# Mutating an antibody Fv against an Actinomycetota cupin

Target, a cupin type-2 domain-containing protein from Actinomycetota: MTDSGPWTVRNLREIDDAAAGHGFGEIQEARFASKELEATRTGLSLQRIKPDRSSAFAHRHREAEEIYVVLSGSGHAHLDGETIELRPLDALRVAPAVVRSFAAGPDGLELLALGAAHPGDAELIPPAG

Starting antibody Fv: VH: EVQLVESGGGLVQPGGSLRLSCAASGFTLSDYYIHWVRQAPGKGLEWVASILQENGITSYADSVKGRFTISADTSKNTAYLQMNSLRAEDTAVYYCARREADDDLFSDLIVIFDYWGQGTLVTVSS VL: DIQMTQSPSSLSASVGDRVTITCRASQSILNFLAWYQQKPGKAPKLLIYSASTLQSGVPSRFSGSRSGTDFTLTISSLQPEDFATYYCQQTVQGITFGQGTKVEIK

A model of the two together, with the target as the first chain:
């Protein structure tokens, strides 16, 4: 990657789906924008949980607060055992230590995820079985 | 071309100390975890320690906690393993290995060691 | 701690044979398993990550699969350069390698 200018424009739907590339494509899509935008301080992704599916795993963060914005569809978030219904243009702030995952309704659930960039910040929460 | 070159191995007595170096070229250390993985003669692979250079986060295997310290110097693009209170069971070839650190949750969890050095032998014996 | 158990510990095979190596995790690790090849006197080389995705430059005769907590590395037609020791690895809880499987020429 060469030095970037003072701005970068990319269409998020044209970024490669990392979930498919890592074996989770039947469940979800995840398009991580930091490298495409040459961003160094801000993390951004376009994520989708496919119709009637749930996140492959839950996770939390060490440092980063994250904000999720629902772009389309319906579903719910699971936050430390609590269930929160989601609809378009809901904005959800999640403190770092909160364990989070998402489940989509019949039309799927599409989200933006935003937070300060902290490489290595995520912790996978192993499934119970 | 990505390369990792270990150095600093040798013969040391029990209770002694040794410092290993892992010199990186072809990539910037700050964007990657560096790991040390060891292999005793005729045995399998055992993970030892890791560092994420950008923020200095480290972790250690239980077998070496309190005795080994991993560190890195970005100005030299080099990671280090300081080994103290060495024991016979620490005898092994020590490899350094690279793992990408990224804001991409899946990449951080899935691809562990894409490049390895050729190793440096540490022998702990009387 | 998550234990990784490989089987067999060694096997003998001829060039052209189909070879299967298995690795079992003591609890779920999803797709977070990698396979490495190590030749004598050499560093390990990454073959497969995410249980089934081939690393760049790895021949297509190598493949990986998962069924629950059981993972399989398959070499569809063994070649002379494939005689080596193979290790699986997980990263969900710490970093743990299997004990290794040595593939020897018959």

Numbering runs sequentially along each chain. Antibody residues are marked VH or VL, and unmarked residues belong to the target. All structures and binding changes here are a model's predictions, not measurements.

The site combines a largely aromatic patch (His22, Phe24, Phe32, Phe57 and His59) with the stretch from Pro119 to Pro127. In the starting design, CDR-H3 lays VH Leu105, VH Phe106 and VH Leu109 against the patch, while VH Glu100 and VH Asp102 form salt bridges with Lys35. VL Leu30 and VL Phe32 also meet Phe57, and VL Ser50 hydrogen-bonds to His22.

## Round 1: VH I57R

VH I57R is predicted to improve binding. In CDR-H2, VH Ile57 only grazes Arg62, whereas the longer arginine hydrogen-bonds to the backbone of Pro119 and Gly120. Backbone carbonyls are good partners for a guanidinium group, and these bonds may outweigh the nearby positive charge of Arg62. VH Asp103 also gains a hydrogen bond to Ser34. The mutation is kept.

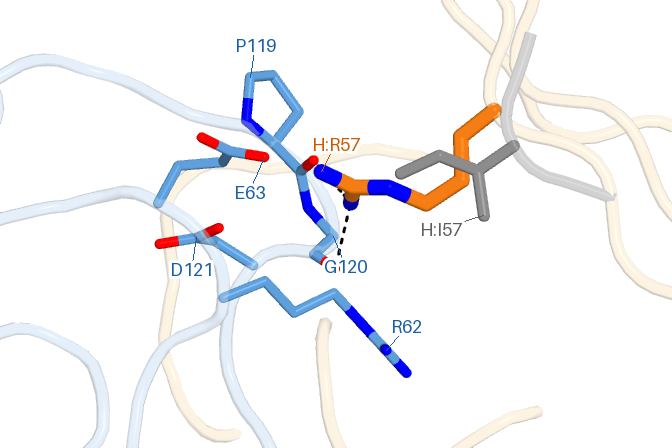
VH I57R beside Arg62, Pro119 and Gly120, with the old side chain in gray, the new one in orange and target residues in blue. Throughout, dashed lines are the polar contacts of just the one model drawn; only those that persist from model to model count as bonds in the text.

## Round 2: VH R57H + F106Y

With VH R57H + F106Y, predicted affinity is about the same. VH His57 makes no lasting contact, so the arginine's backbone bonds disappear. In CDR-H3, VH Tyr106 keeps the phenylalanine's contacts with Ala18, Ala19, His22, Phe24, Phe32 and Phe57, and adds a hydrogen bond to Gln28. Loss and gain may cancel. Neither mutation is kept.

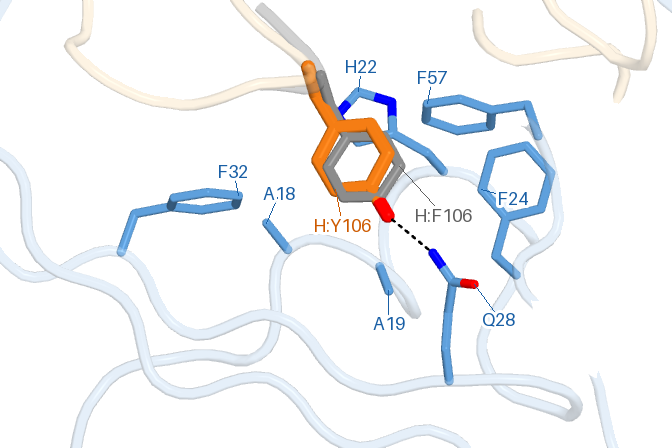
VH F106Y among His22, Phe24, Gln28, Phe32 and Phe57.

## Round 3: VH Y33F + R99K

The VH Y33F + R99K variant is expected to be a stronger binder. In CDR-H1, VH Tyr33 brushes Pro119 and Gly120, and its replacement brushes only Gly120. Neither residue at VH 99, in CDR-H3, holds a contact with the target. VH Asp103 settles against Ser34, but VH Glu100 loses its salt bridge to Lys35. These contacts do not explain the gain. Both mutations carry forward.

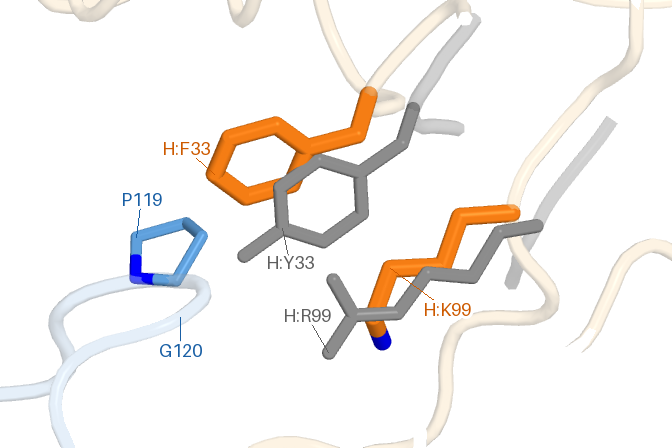
VH Y33F + R99K, shown with Pro119 and Gly120.

## Round 4: VL F32N + S50G

VL F32N + S50G is predicted to impair binding severely. In the best design so far, VL Phe32 of CDR-L1 rests against Phe24, Phe57 and Leu124, and VL Ser50 of CDR-L2 hydrogen-bonds to His22. The variant cannot be placed reliably on the target, so its contacts are unknown. Removing both a hydrophobic ring and a hydroxyl plausibly costs VL its hold, though the two effects cannot be separated. The pair is dropped.

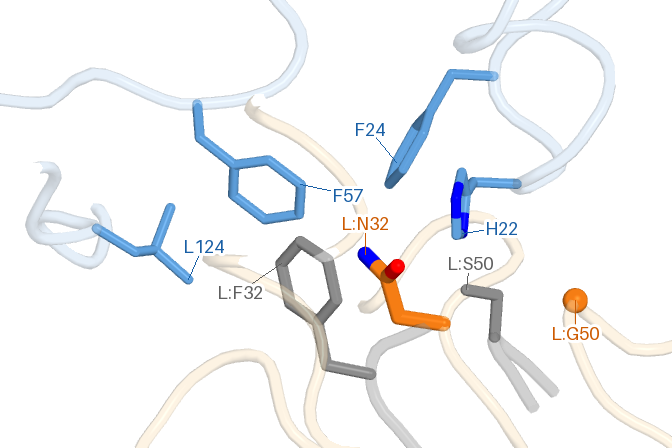
VL F32N + S50G, shown with His22, Phe24, Phe57 and Leu124.

## Round 5: VH L105F

Predicted affinity is lower with VH L105F. Like the leucine, the new CDR-H3 ring touches Phe32, Phe57 and His59, and it also reaches Ala122. However, VH Asp108 loses its packing against Ala122, and VL Asn31 loses its contact with Phe24. The bulkier side chain may unsettle its neighbours. VH Leu105 stays.

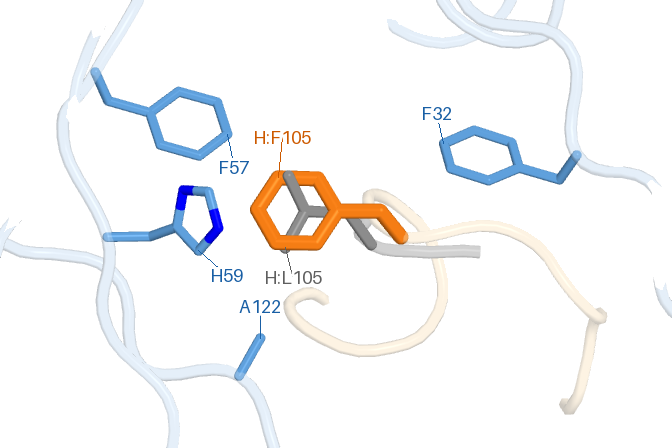
VH L105F beside Phe32, Phe57, His59 and Ala122.

## Round 6: VH R57S + VL F32M

VH R57S + VL F32M is expected to give a weaker binder. The short serine loses the arginine's contact with Arg62 and its bond to the Gly120 backbone. VL Met32 retains Phe24, Phe57 and Leu124 as partners, but a flexible chain may support them less well than a flat ring. VL Tyr49 also loses contact with His22, and VL Ser50 loses its hydrogen bond there. Either mutation could be responsible, and both are dropped.

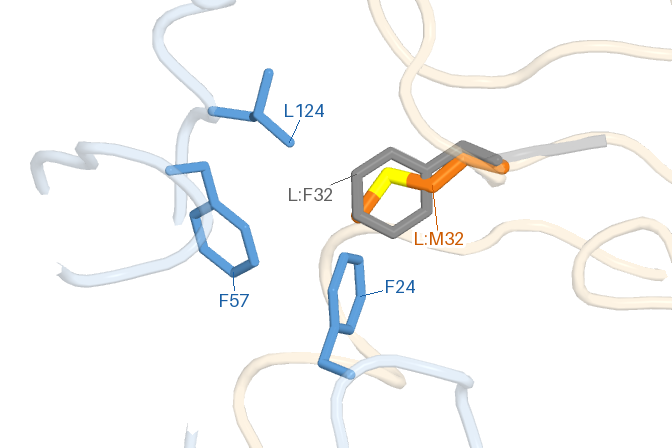
VL F32M against Phe24, Phe57 and Leu124.

## Round 7: VH D102S + I110L

Predicted affinity is higher for VH D102S + I110L, both in CDR-H3. By now VH Asp102 only skims Lys35, and the serine lightly touches Pro119 instead. VH Leu110 makes less contact with His22 than the isoleucine does. The benefit may be indirect: VH Phe33 now lies against Pro119, VH Asn55 bonds to that residue's backbone, and VH Arg57 forms a salt bridge with Glu63, although VH Asp108 lets go of Ala122. Both mutations join the best design so far.

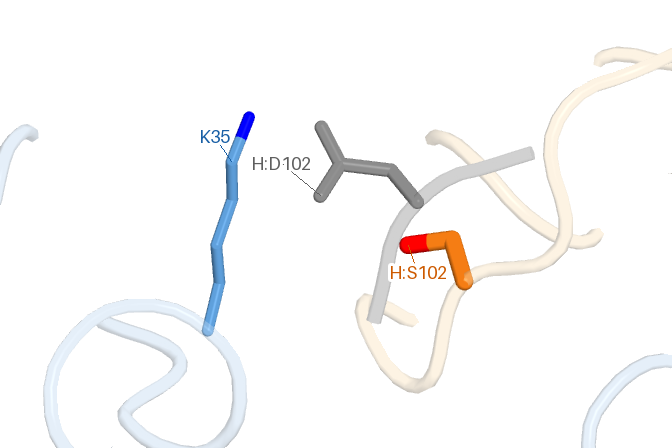
VH D102S, shown with Lys35.

## Round 8: VL T53N

VL T53N leaves predicted affinity essentially unchanged. In CDR-L2, VL Thr53 has no persistent partner, while the asparagine amide reaches the backbone of Gly21. Meanwhile VH Arg57 loses its contacts with Glu63 and Asp121. An exposed hydrogen bond competes with water and may add little. The mutation is not adopted here.

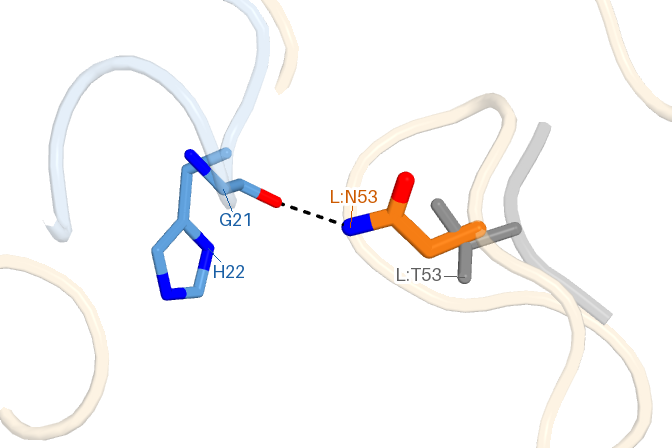
VL T53N near Gly21 and His22.

## Round 9: VL L30W

VL L30W is predicted to bind about as well as the best design so far. The CDR-L1 tryptophan keeps the leucine's contacts with Phe24, Phe57 and Pro127, adds Leu124, and hydrogen-bonds to the Ala56 backbone. Other backbone bonds appear too, but VH Phe33, VH Leu52 and VH Asn55 lose their contacts with Pro119. The large ring seems to fit, with gains offset elsewhere. VL Leu30 stays.

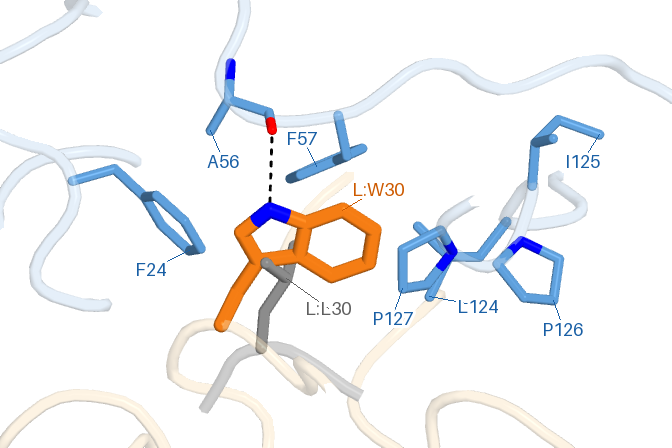
VL L30W among Phe24, Ala56, Phe57, Leu124 and Pro127.

## Round 10: VH L109Q + L110F

VH L109Q + L110F is predicted to impair binding. VH Leu109 lies against Phe57, Ala122, Glu123 and Leu124. Glutamine still touches Leu124 and bonds to the backbone of Ala122 and Leu124, but gives up Phe57. VH Phe110 meets His22 more fully than the leucine, while several VH contacts with Pro119 vanish. Polar bonds may be a poor exchange for hydrophobic cover on Phe57, though neither mutation is tried alone. Both are dropped.

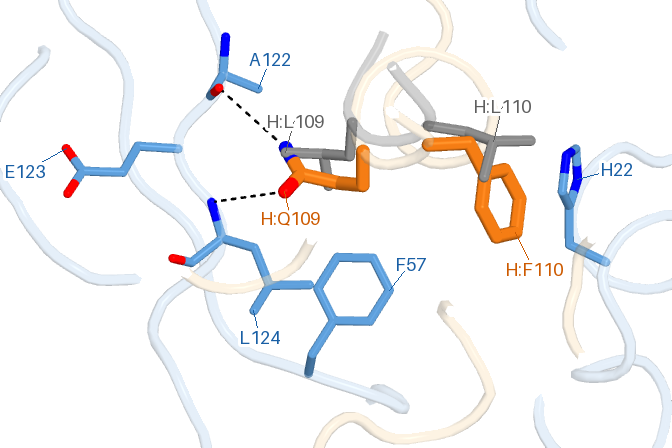
VH L109Q + L110F with His22, Phe57, Ala122, Glu123 and Leu124.

## Round 11: VH T58I + S107A + VL T53N + Q93T

Together, VH T58I + S107A and VL T53N + Q93T are expected to make a stronger binder. VH 58, in CDR-H2, stays clear of the target, and VH 107, in CDR-H3, only grazes His22 before and after. VL Asn53 again bonds to the Gly21 backbone, and VL Thr93 of CDR-L3 makes a new, faint contact with Pro126.

Elsewhere, VH Asn55 switches its backbone bond from Pro119 to Gly120, VH Arg57 bonds to the Ala122 backbone, and VH Glu100 regains Lys35. Since VL T53N alone is neutral, the gain probably needs at least one of the other mutations. All four are kept.

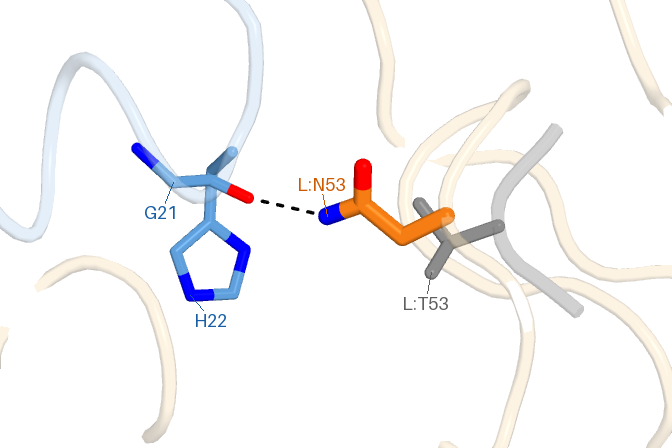
VL T53N beside Gly21 and His22.

## Round 12: VH G56Y + D104N + F106V + L109F

Predicted affinity is far lower with VH G56Y + D104N + F106V + L109F. In CDR-H2, VH 56 trades a slight touch on Arg62 for a hydrogen bond to His118. VH Asn104 keeps the aspartate's contact with Phe32, and VH Phe109 adds His59 to the leucine's partners. VH Val106, however, retains only His22 and Phe24, abandoning Ala18, Ala19, Gln28, Ala30, Phe32 and Phe57. That emptied pocket is the likeliest cause, although the mutation is not isolated. None is kept.

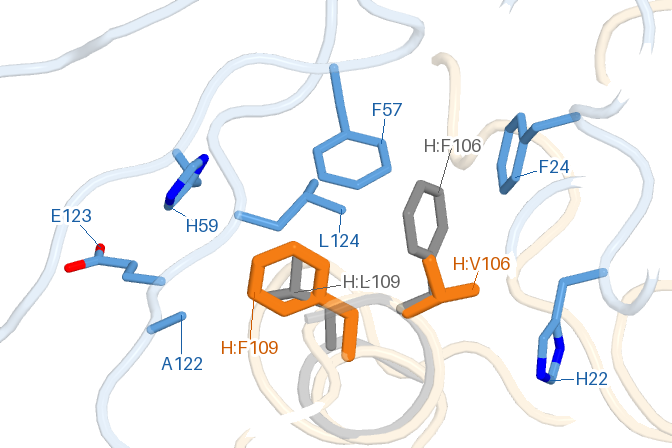
VH F106V + L109F with His22, Phe24, Phe57, His59 and Leu124.

## Round 13: VH G56A + D104E

VH G56A + D104E makes little difference to predicted binding. VH Ala56 loses the glycine's marginal contact with Arg62, and VH Glu104 leans on Phe32 as the aspartate does. The Lys35 salt bridge and the backbone bonds from VH Asn55 to Gly120 and VH Arg57 to Ala122 disappear, suggesting that they are not essential. Neither mutation carries forward.

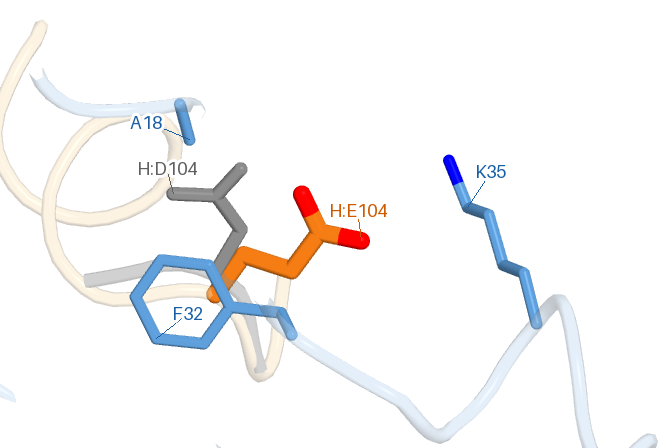
VH D104E near Ala18, Phe32 and Lys35.

## Round 14: VH L52R + L105V

With VH L52R + L105V, the design is expected to be neither stronger nor weaker as a binder. In CDR-H2, the arginine replaces light contact with Pro119 and Gly120 by a hydrogen bond to the Pro119 backbone. VH Val105 keeps Phe32, Phe57 and His59 and adds Ala122. A smaller aliphatic residue seems tolerated, unless the arginine masks a loss. Neither mutation is kept.

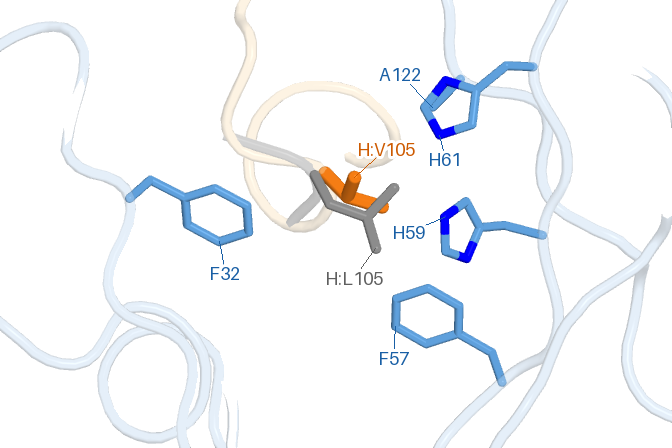
VH L105V beside Phe32, Phe57, His59 and Ala122.

## The resulting design

The best design overall comes from round 11. It carries VH Y33F + I57R + T58I + R99K + D102S + S107A + I110L and VL T53N + Q93T. Its interface is modelled with confidence, and its predicted affinity is far higher than that of the starting Fv.

Final sequence: VH: EVQLVESGGGLVQPGGSLRLSCAASGFTLSDYFIHWVRQAPGKGLEWVASILQENGRISYADSVKGRFTISADTSKNTAYLQMNSLRAEDTAVYYCARKEASDDLFADLLVIFDYWGQGTLVTVSS VL: DIQMTQSPSSLSASVGDRVTITCRASQSILNFLAWYQQKPGKAPKLLIYSASNLQSGVPSRFSGSRSGTDFTLTISSLQPEDFATYYCQQTVTGITFGQGTKVEIK

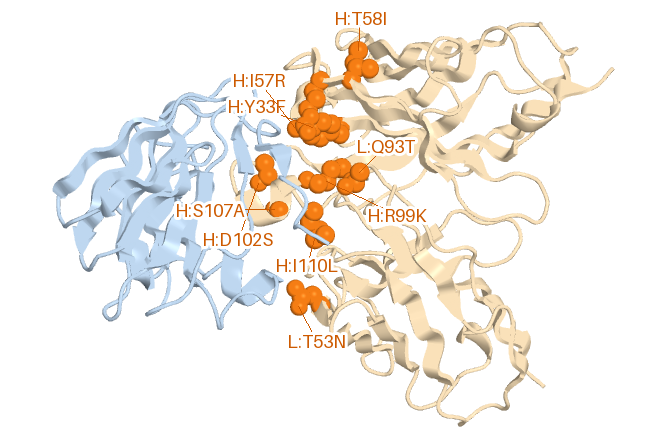
The final complex, with the target in pale blue, the Fv in pale orange and side chains that differ from the start as orange spheres.

## What the target wants

The predictions favor hydrophobic cover over the aromatic patch. VH 106 suits a large ring, phenylalanine or possibly tyrosine, that spans from Ala18 to Phe57. VH 105 suits a modest aliphatic side chain, and VH 109 a leucine across Phe57 and Leu124. VL Phe32 and a hydrophobic VL 30 complete the cover, with VL Ser50 bonding to His22.

Along Pro119 to Ala122, the predictions favor side chains that reach the backbone, with VH Arg57 the best-supported example. Salt bridges to Lys35 appear dispensable.

Avoid phenylalanine at VH 105. On the less direct evidence of combined mutations, also avoid shrinking VH 106, making VH 109 polar, or replacing VL Phe32, especially together with VL Ser50. An extra contact alone is a poor guide to predicted affinity, because gains at one position often come with losses elsewhere.